# Side-chain swaps in a minibinder against pyruvoyl-dependent arginine decarboxylase

The target is pyruvoyl-dependent arginine decarboxylase from Actinomycetes.

Target sequence: MTNLTEQDASGASSAGLFTIRVSAGSGKGRTSMAAFDSALRSAGVADHNLIRLSSIIPPASVIDVCKPEQQLRGTFGDALYCVYAAAFATERGDDAVSGIGWSRATDGSGRGLFVEHTGHAEEQVRTMINASLTDMANGRSESFAFEDIVLSSARCGGQPACSVVVATYRTAGWGAA

Starting binder sequence: DEEDRRRMGAMRELRRELRQSEPERGRRAYVVASRVFWRTYRRTGSVDESLREAKRAFAEAYA

Backbone model:
Amino acid sequence: MTNLTEQDASGASSAGLFTIRVSAGSGKGRTSMAAFDSALRSAGVADHNLIRLSSIIPPASVIDVCKPEQQLRGTFGDALYCVYAAAFATERGDDAVSGIGWSRATDGSGRGLFVEHTGHAEEQVRTMINASLTDMANGRSESFAFEDIVLSSARCGGQPACSVVVATYRTAGWGAA
Amino acid sequence: DEEDRRRMGAMRELRRELRQSEPERGRRAYVVASRVFWRTYRRTGSVDESLREAKRAFAEAYA
Repeated sequence: MTNLTEQDASGASSAGLFTIRVSAGSGKGRTSMAAFDSALRSAGVADHNLIRLSSIIPPASVIDVCKPEQQLRGTFGDALYCVYAAAFATERGDDAVSGIGWSRATDGSGRGLFVEHTGHAEEQVRTMINASLTDMANGRSESFAFEDIVLSSARCGGQPACSVVVATYRTAGWGAA
Repeated sequence: DEEDRRRMGAMRELRRELRQSEPERGRRAYVVASRVFWRTYRRTGSVDESLREAKRAFAEAYA
């Protein structure tokens, strides 16, 4: 019996469609690494090795802002190709805000640009995302327009806290190791 | 700005259609709808018209 995935290695279906799933999470722990792990579990992407991509949304992409339980699934230890923001708060009362924003080409191709930023306030992160998307669009001949933003926040209450936003492209095993 | 907020709201409404749909069928309809939204927006500058046309396209592609 063969277990076939919904997306191939490039993330494209047989119809040339590609789904990027965006979710948010937050967590805390005794160390920043533990808080990060907790936040990733909260976002629905536990137990992966994150492979960080840059900012490009391929053509024919669907961006599905989803709940953690609807995130892309893999096997423990799989590579997870993603864009992500992770913010940390380590002093009591501090806020950690992370965000991913994106724009789309106005030709309807589905091409787009992601940006991720972190900060200590939602408006700060929104401002940086908008600035980055503007500059990135100015470097290109195609017209891009802002589409949406997802934010996550965490506050330190005595333990390191972490907020994450993750845009997942695909999972992959490590092959014949 | 305010135009960005209106466009964001419109796109969120369109994504709610996707979330309420069968995953693969909804995904295909959403790609068509998104193309219609952006092409209409480029032509007219109207978020409201773009959303209306995109929702119509979603329904047609989903059917």

All structures and binding outcomes here are computed predictions, and none has been measured.

1. The first round makes the swap R39Y in helix 2 of the starting design, which is the baseline until a variant surpasses it. The variant is predicted to bind worse and is set aside. Neither arginine nor tyrosine keeps a stable contact with the target here, but binder R12, in helix 1, loses its hydrogen bond to the backbone of target I149. That loss may contribute, although the contacts do not show how the swap causes it.

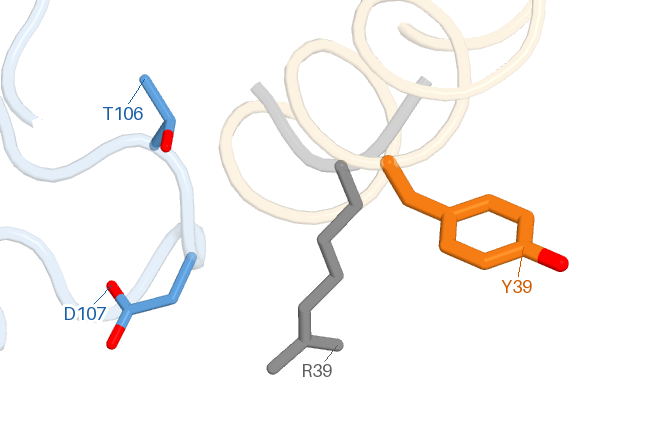
R39Y near target T106 and D107, with the old side chain in gray, the new one in orange and target residues in blue. Throughout, dashed lines are the polar contacts of just the one model drawn; the description keeps to bonds found in a majority of the models.

2. R15V, in helix 1, brings a large predicted loss. In the baseline, R15 rests against target V65 and forms a salt bridge with target D148, both strand residues. With valine, the binder cannot be placed reliably on the target. A short, neutral side chain presumably lacks both the reach and the charge that this site suits.

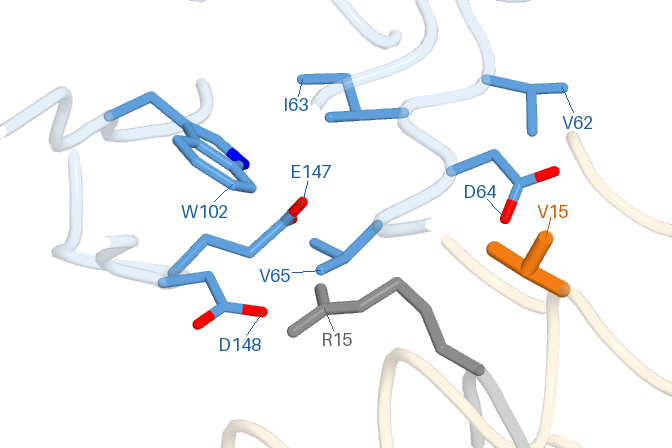
R15V beside target V65, E147 and D148.

3. R15L, at the same position, is also predicted to bind far worse than the baseline, and no dependable model of the complex emerges. Leucine is longer than valine and might in principle meet target V65, but it cannot pair with the carboxylate of target D148. Hydrophobic bulk alone seems a poor substitute for arginine.

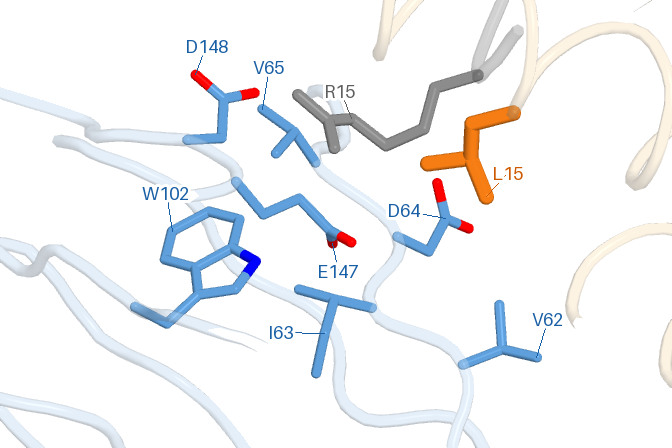
R15L with target V65, W102 and D148.

4. R7Y, in helix 1, is far inferior by the score. The baseline's R7 donates a hydrogen bond to the backbone of target F146, whereas the tyrosine variant has no well-defined binding mode. This round cannot separate the removal of arginine from the arrival of tyrosine, but one possibility is that a rigid ring fits badly beside this strand.

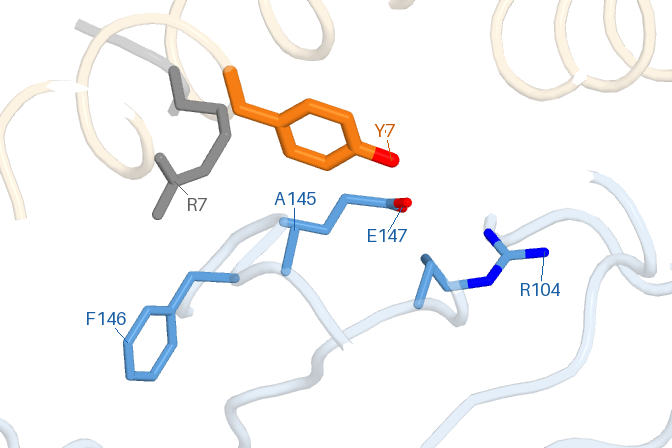
R7Y next to target A145, F146 and E147.

5. With R27G in helix 2, predicted binding is essentially unchanged, and the baseline keeps its arginine. R27 only grazes target T19, and glycine makes similarly faint contact with target L17 and V62. Binder V31 also stops packing against V62. The arginine side chain appears to contribute little to this design's interface.

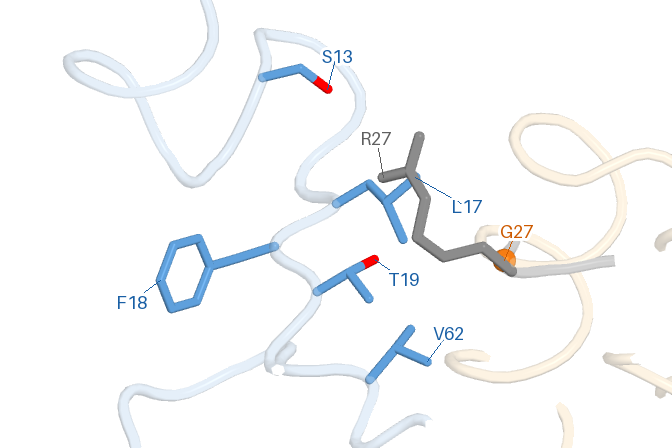
R27G among target L17, T19 and V62.

6. Y30L, also in helix 2, is predicted to weaken binding greatly. Y30 merely brushes target I63, yet the leucine variant has no trustworthy placement. So light a contact does not explain so large an effect.

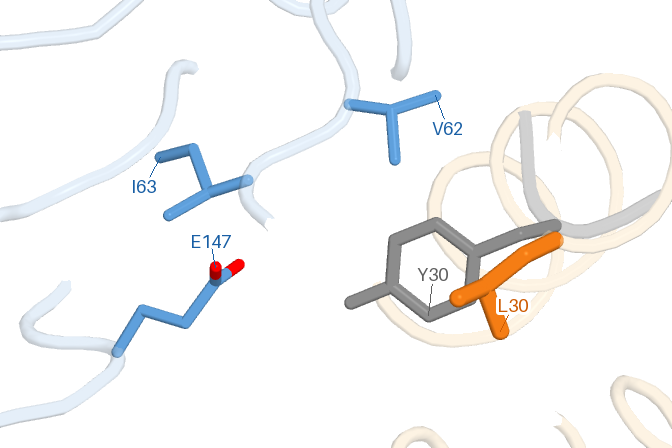
Y30L overlaid on the baseline's pose, near target V62, I63 and E147.

7. Y30V likewise gives a large predicted loss. The tyrosine that skimmed target I63 is gone, and the binder's position becomes uncertain. Since both aliphatic replacements fare badly, the ring or its hydroxyl may help support the binder's shape, though the target contacts cannot establish this.

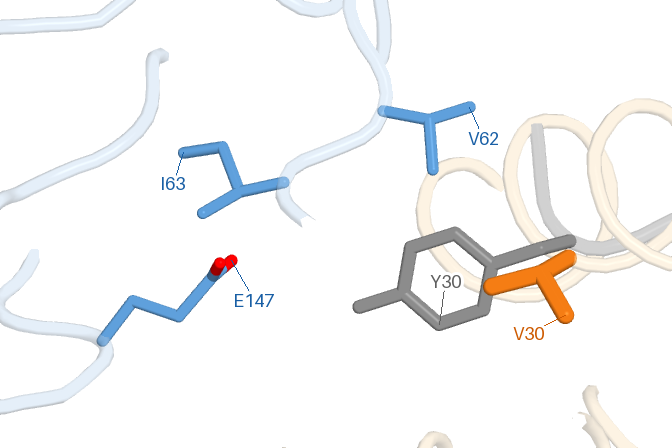
Y30V superimposed on the baseline's pose, with target V62, I63 and E147.

8. R19Y, in helix 1, sharply reduces predicted binding. R19 has only glancing contact with target D64 and V65, and the variant yields no convincing complex. A positive charge near the acidic D64 could be useful even without a salt bridge, but the contacts leave the size of the loss unexplained.

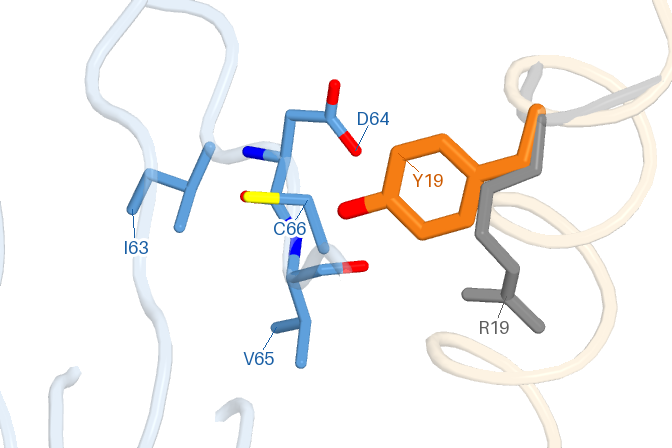
R19Y laid over the baseline's pose, beside target D64 and V65.

9. D4V, near the start of helix 1, is predicted to bind far worse. D4 lies against target F146, while the valine variant cannot be positioned with confidence. An aromatic neighbour evidently does not guarantee that a hydrophobic swap will help. Aspartate suits the first turn of a helix and β-branched valine is a poor helix former, so the cost may lie in the binder's fold.

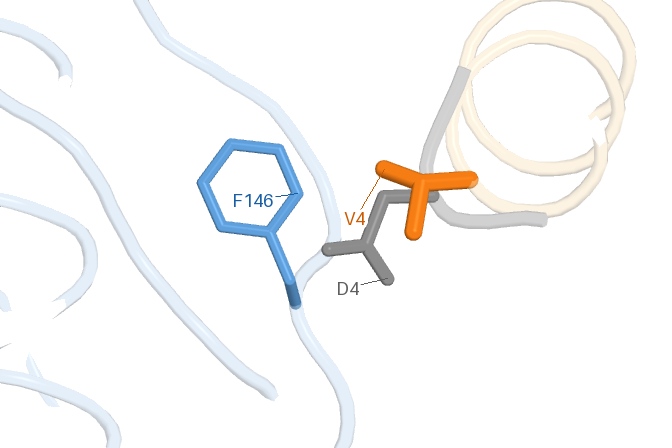
D4V next to target F146.

10. R15K is far inferior to the baseline by the score. Lysine retains the positive charge, yet no reliable arrangement replaces the one in which arginine meets target V65 and D148. Charge alone therefore seems insufficient. Arginine's extra reach and flat guanidinium group, which can donate several hydrogen bonds, probably matter too.

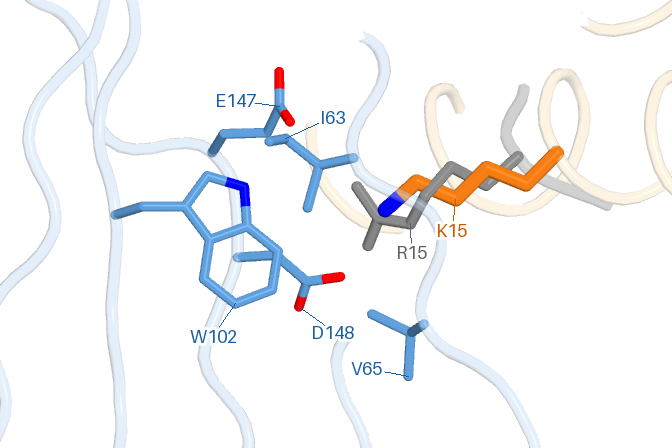
R15K alongside target V65, E147 and D148.

11. M8Y, in helix 1, produces a large predicted loss, so the starting design remains the baseline. M8 nestles against target F146 and D148, and with tyrosine the modelled complex is poorly defined. Flexible methionine can follow the surface of a strand, where a broad, stiff ring may not fit.

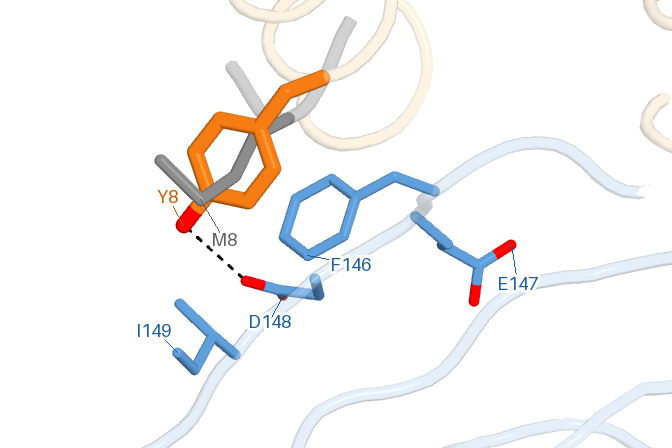
M8Y beside target F146, E147 and D148.

12. W38Y, in helix 2, is predicted to strengthen binding and becomes part of the baseline. W38 lies against target R104, A145 and E147 and hydrogen-bonds to E147. Y38 keeps a hydrogen bond to E147 and the packing with R104, but otherwise leans on T106 in the adjoining target loop. The gain comes even though binder V31 loses its contact with target V62. A smaller ring that still carries a hydrogen-bond donor may sit more comfortably here.

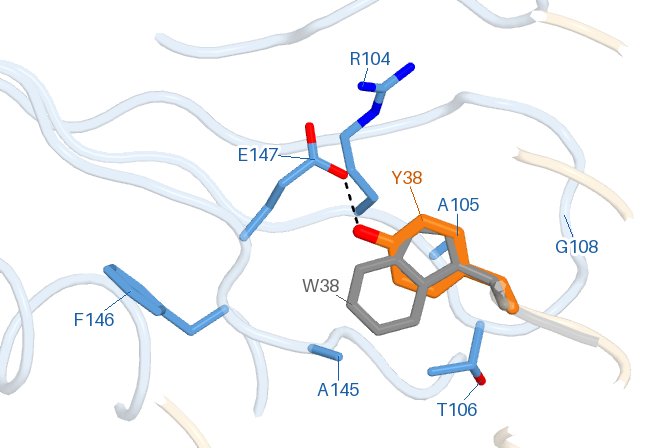
W38Y among target R104, T106, A145 and E147.

13. M11I, in helix 1 of the new baseline, is predicted to bind far worse and is dropped. M11 presses against target E147, the glutamate that binder Y38 also engages. The isoleucine variant finds no settled placement. Both side chains are hydrophobic, so shape is the likelier cause: isoleucine is shorter and branches close to the backbone.

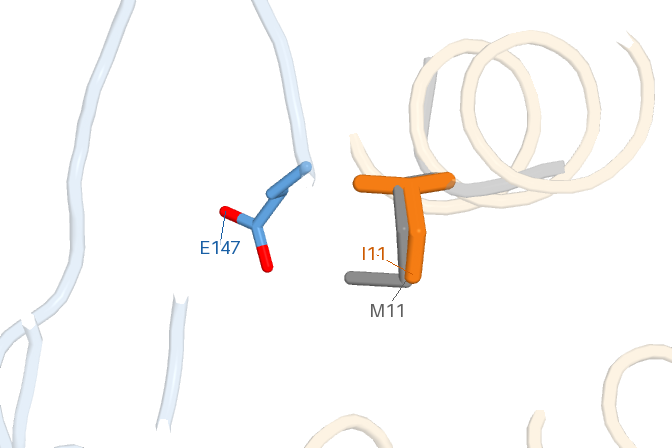
M11I overlaid on the baseline's pose, next to target E147.

14. With R35H in helix 2, predicted binding is greatly reduced. In this baseline R35 rests on G108 in a target loop, but the histidine variant gives no dependable complex. A long, flexible side chain can plausibly drape over this glycine in a way that a compact ring cannot.

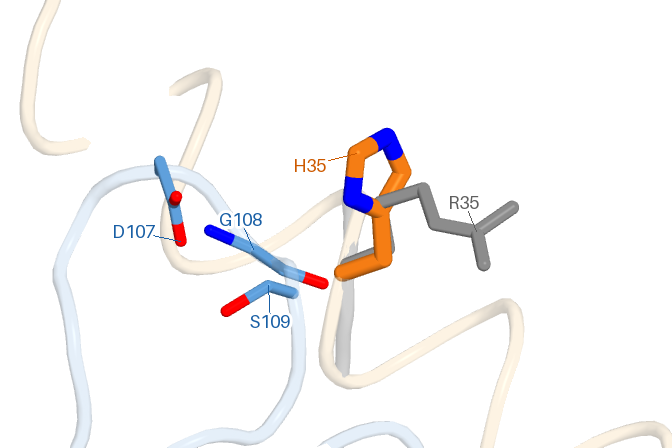
R35H superimposed on the baseline's pose, near target D107, G108 and S109.

15. Y38F is predicted to weaken binding severely. Y38 contacts target R104 and T106 and hydrogen-bonds to target E147, whereas with phenylalanine the binding mode is unresolved. The swap removes only the hydroxyl. Because tryptophan and tyrosine both donate to E147 and phenylalanine cannot, this hydrogen bond looks central to the position's role.

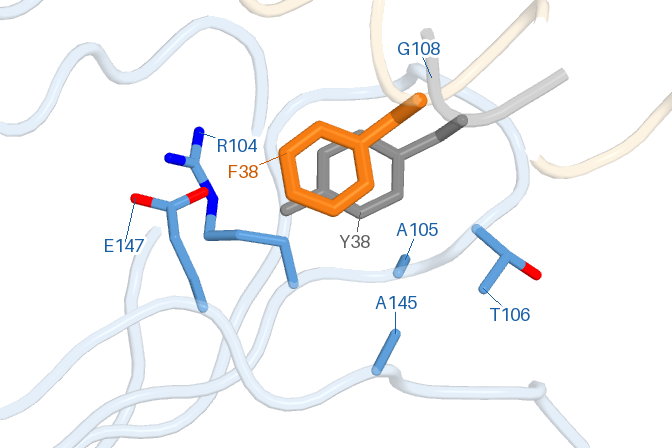
Y38F with target R104, T106 and E147.

16. R7E brings a large predicted loss. In the current baseline, R7 lies against target A145 as well as bonding to the backbone of target F146. The glutamate variant cannot be placed with any certainty. Its carboxylate cannot act as a donor and, perhaps more importantly, may be repelled by nearby target E147.

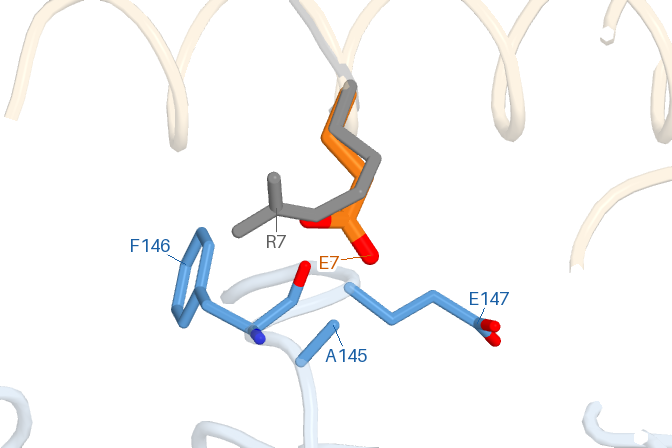
R7E laid over the baseline's pose, beside target A145, F146 and E147.

17. R7L is superior by the score and is carried forward with W38Y. Leucine gives up the hydrogen bond to the backbone of target F146 and only skims target A145, F146 and E147. Meanwhile, binder Y38 and Y41 both gain packing against A145, so the benefit may be indirect. The hydrogen bond appears dispensable, which suggests that tyrosine and glutamate fare badly here because of the bulk or charge they introduce.

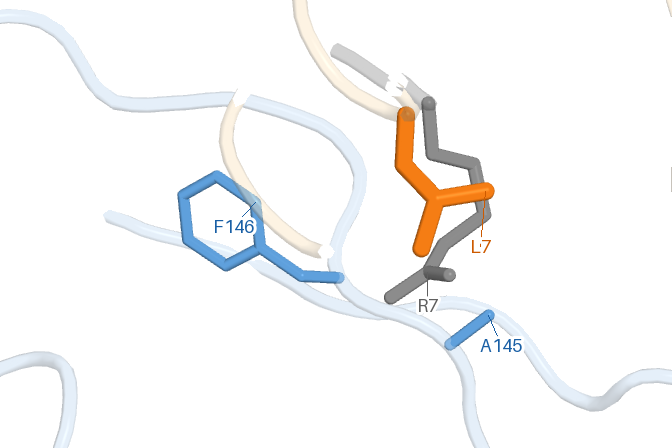
R7L next to target A145 and F146.

18. R15N is predicted to bind far worse than this updated baseline and is discarded. R15 now forms salt bridges with target E147 and D148, while the asparagine variant has no credible placement. Asparagine is polar but short and uncharged. Together with valine, leucine and lysine, it points to a need for arginine's combination of length, charge and shape.

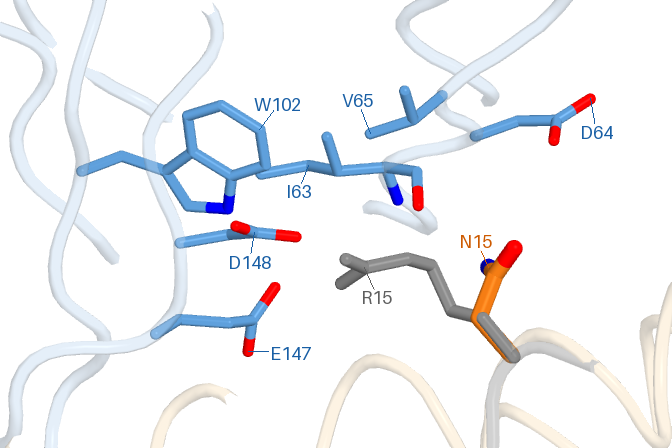
R15N overlaid on the baseline's pose, with target V65, E147 and D148.

19. S34H, in helix 2, gives a predicted gain and joins the baseline. Serine makes no lasting contact with the target. Histidine hydrogen-bonds to target R104 and E147 and also rests against R104. Its ring reaches farther and can both donate and accept hydrogen bonds, which probably suits a site where basic and acidic side chains lie together.

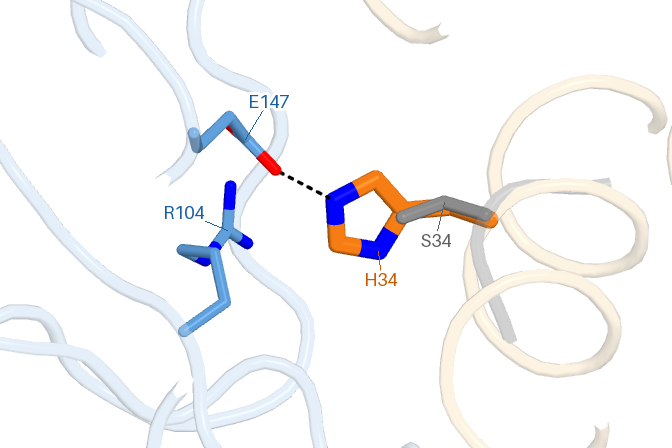
S34H beside target R104 and E147.

The best design overall carries R7L, S34H and W38Y, and is predicted to bind far better than the starting design, with a confidently modelled interface.

Final binder sequence: DEEDRRLMGAMRELRRELRQSEPERGRRAYVVAHRVFYRTYRRTGSVDESLREAKRAFAEAYA

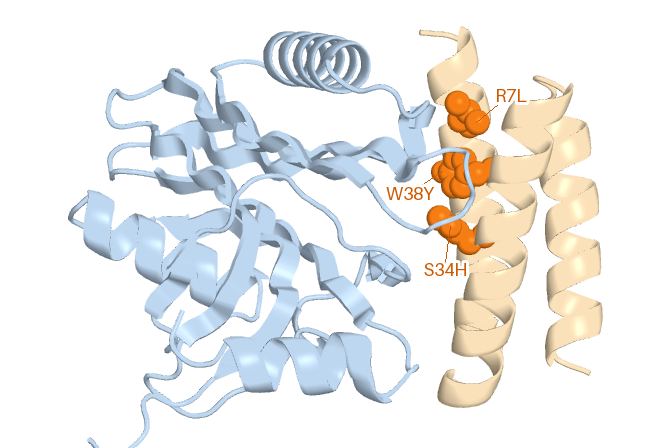
The whole final complex, with the target in pale blue, the binder in pale orange and the side chains changed by R7L, S34H and W38Y as orange spheres.

The predictions favor a binder whose first helix follows the target strand from A145 to I149. Binder D4 and M8 meet target F146, M11 meets target E147, and R12 and R15 form salt bridges with target D148, with R12 also bonding to the backbone of I149. Arginine is preferred at binder position 15, even over lysine, and flexible methionine over the replacements tried at 8 and 11. Position 7 does best with leucine, a neutral side chain of moderate size.

On the second helix, the predictions favor rings that can hydrogen-bond around target R104 and E147: histidine at 34 and tyrosine at 38. In the final model, binder R35, R39 and R42 line the target loop from T106 to G108, Y41 covers target A145, Y30 meets target V62, and R27 and V31 meet target L17.

The predictions argue against removing the donor at binder position 38, placing glutamate at 7, or introducing tyrosine at 7, 8, 19 or 39. They also disfavor histidine at 35, aliphatic replacements for Y30, and the β-branched residues tried at 4, 11 and 15. As binder R19 and Y30 suggest, a residue that scarcely contacts the target is not necessarily free to change.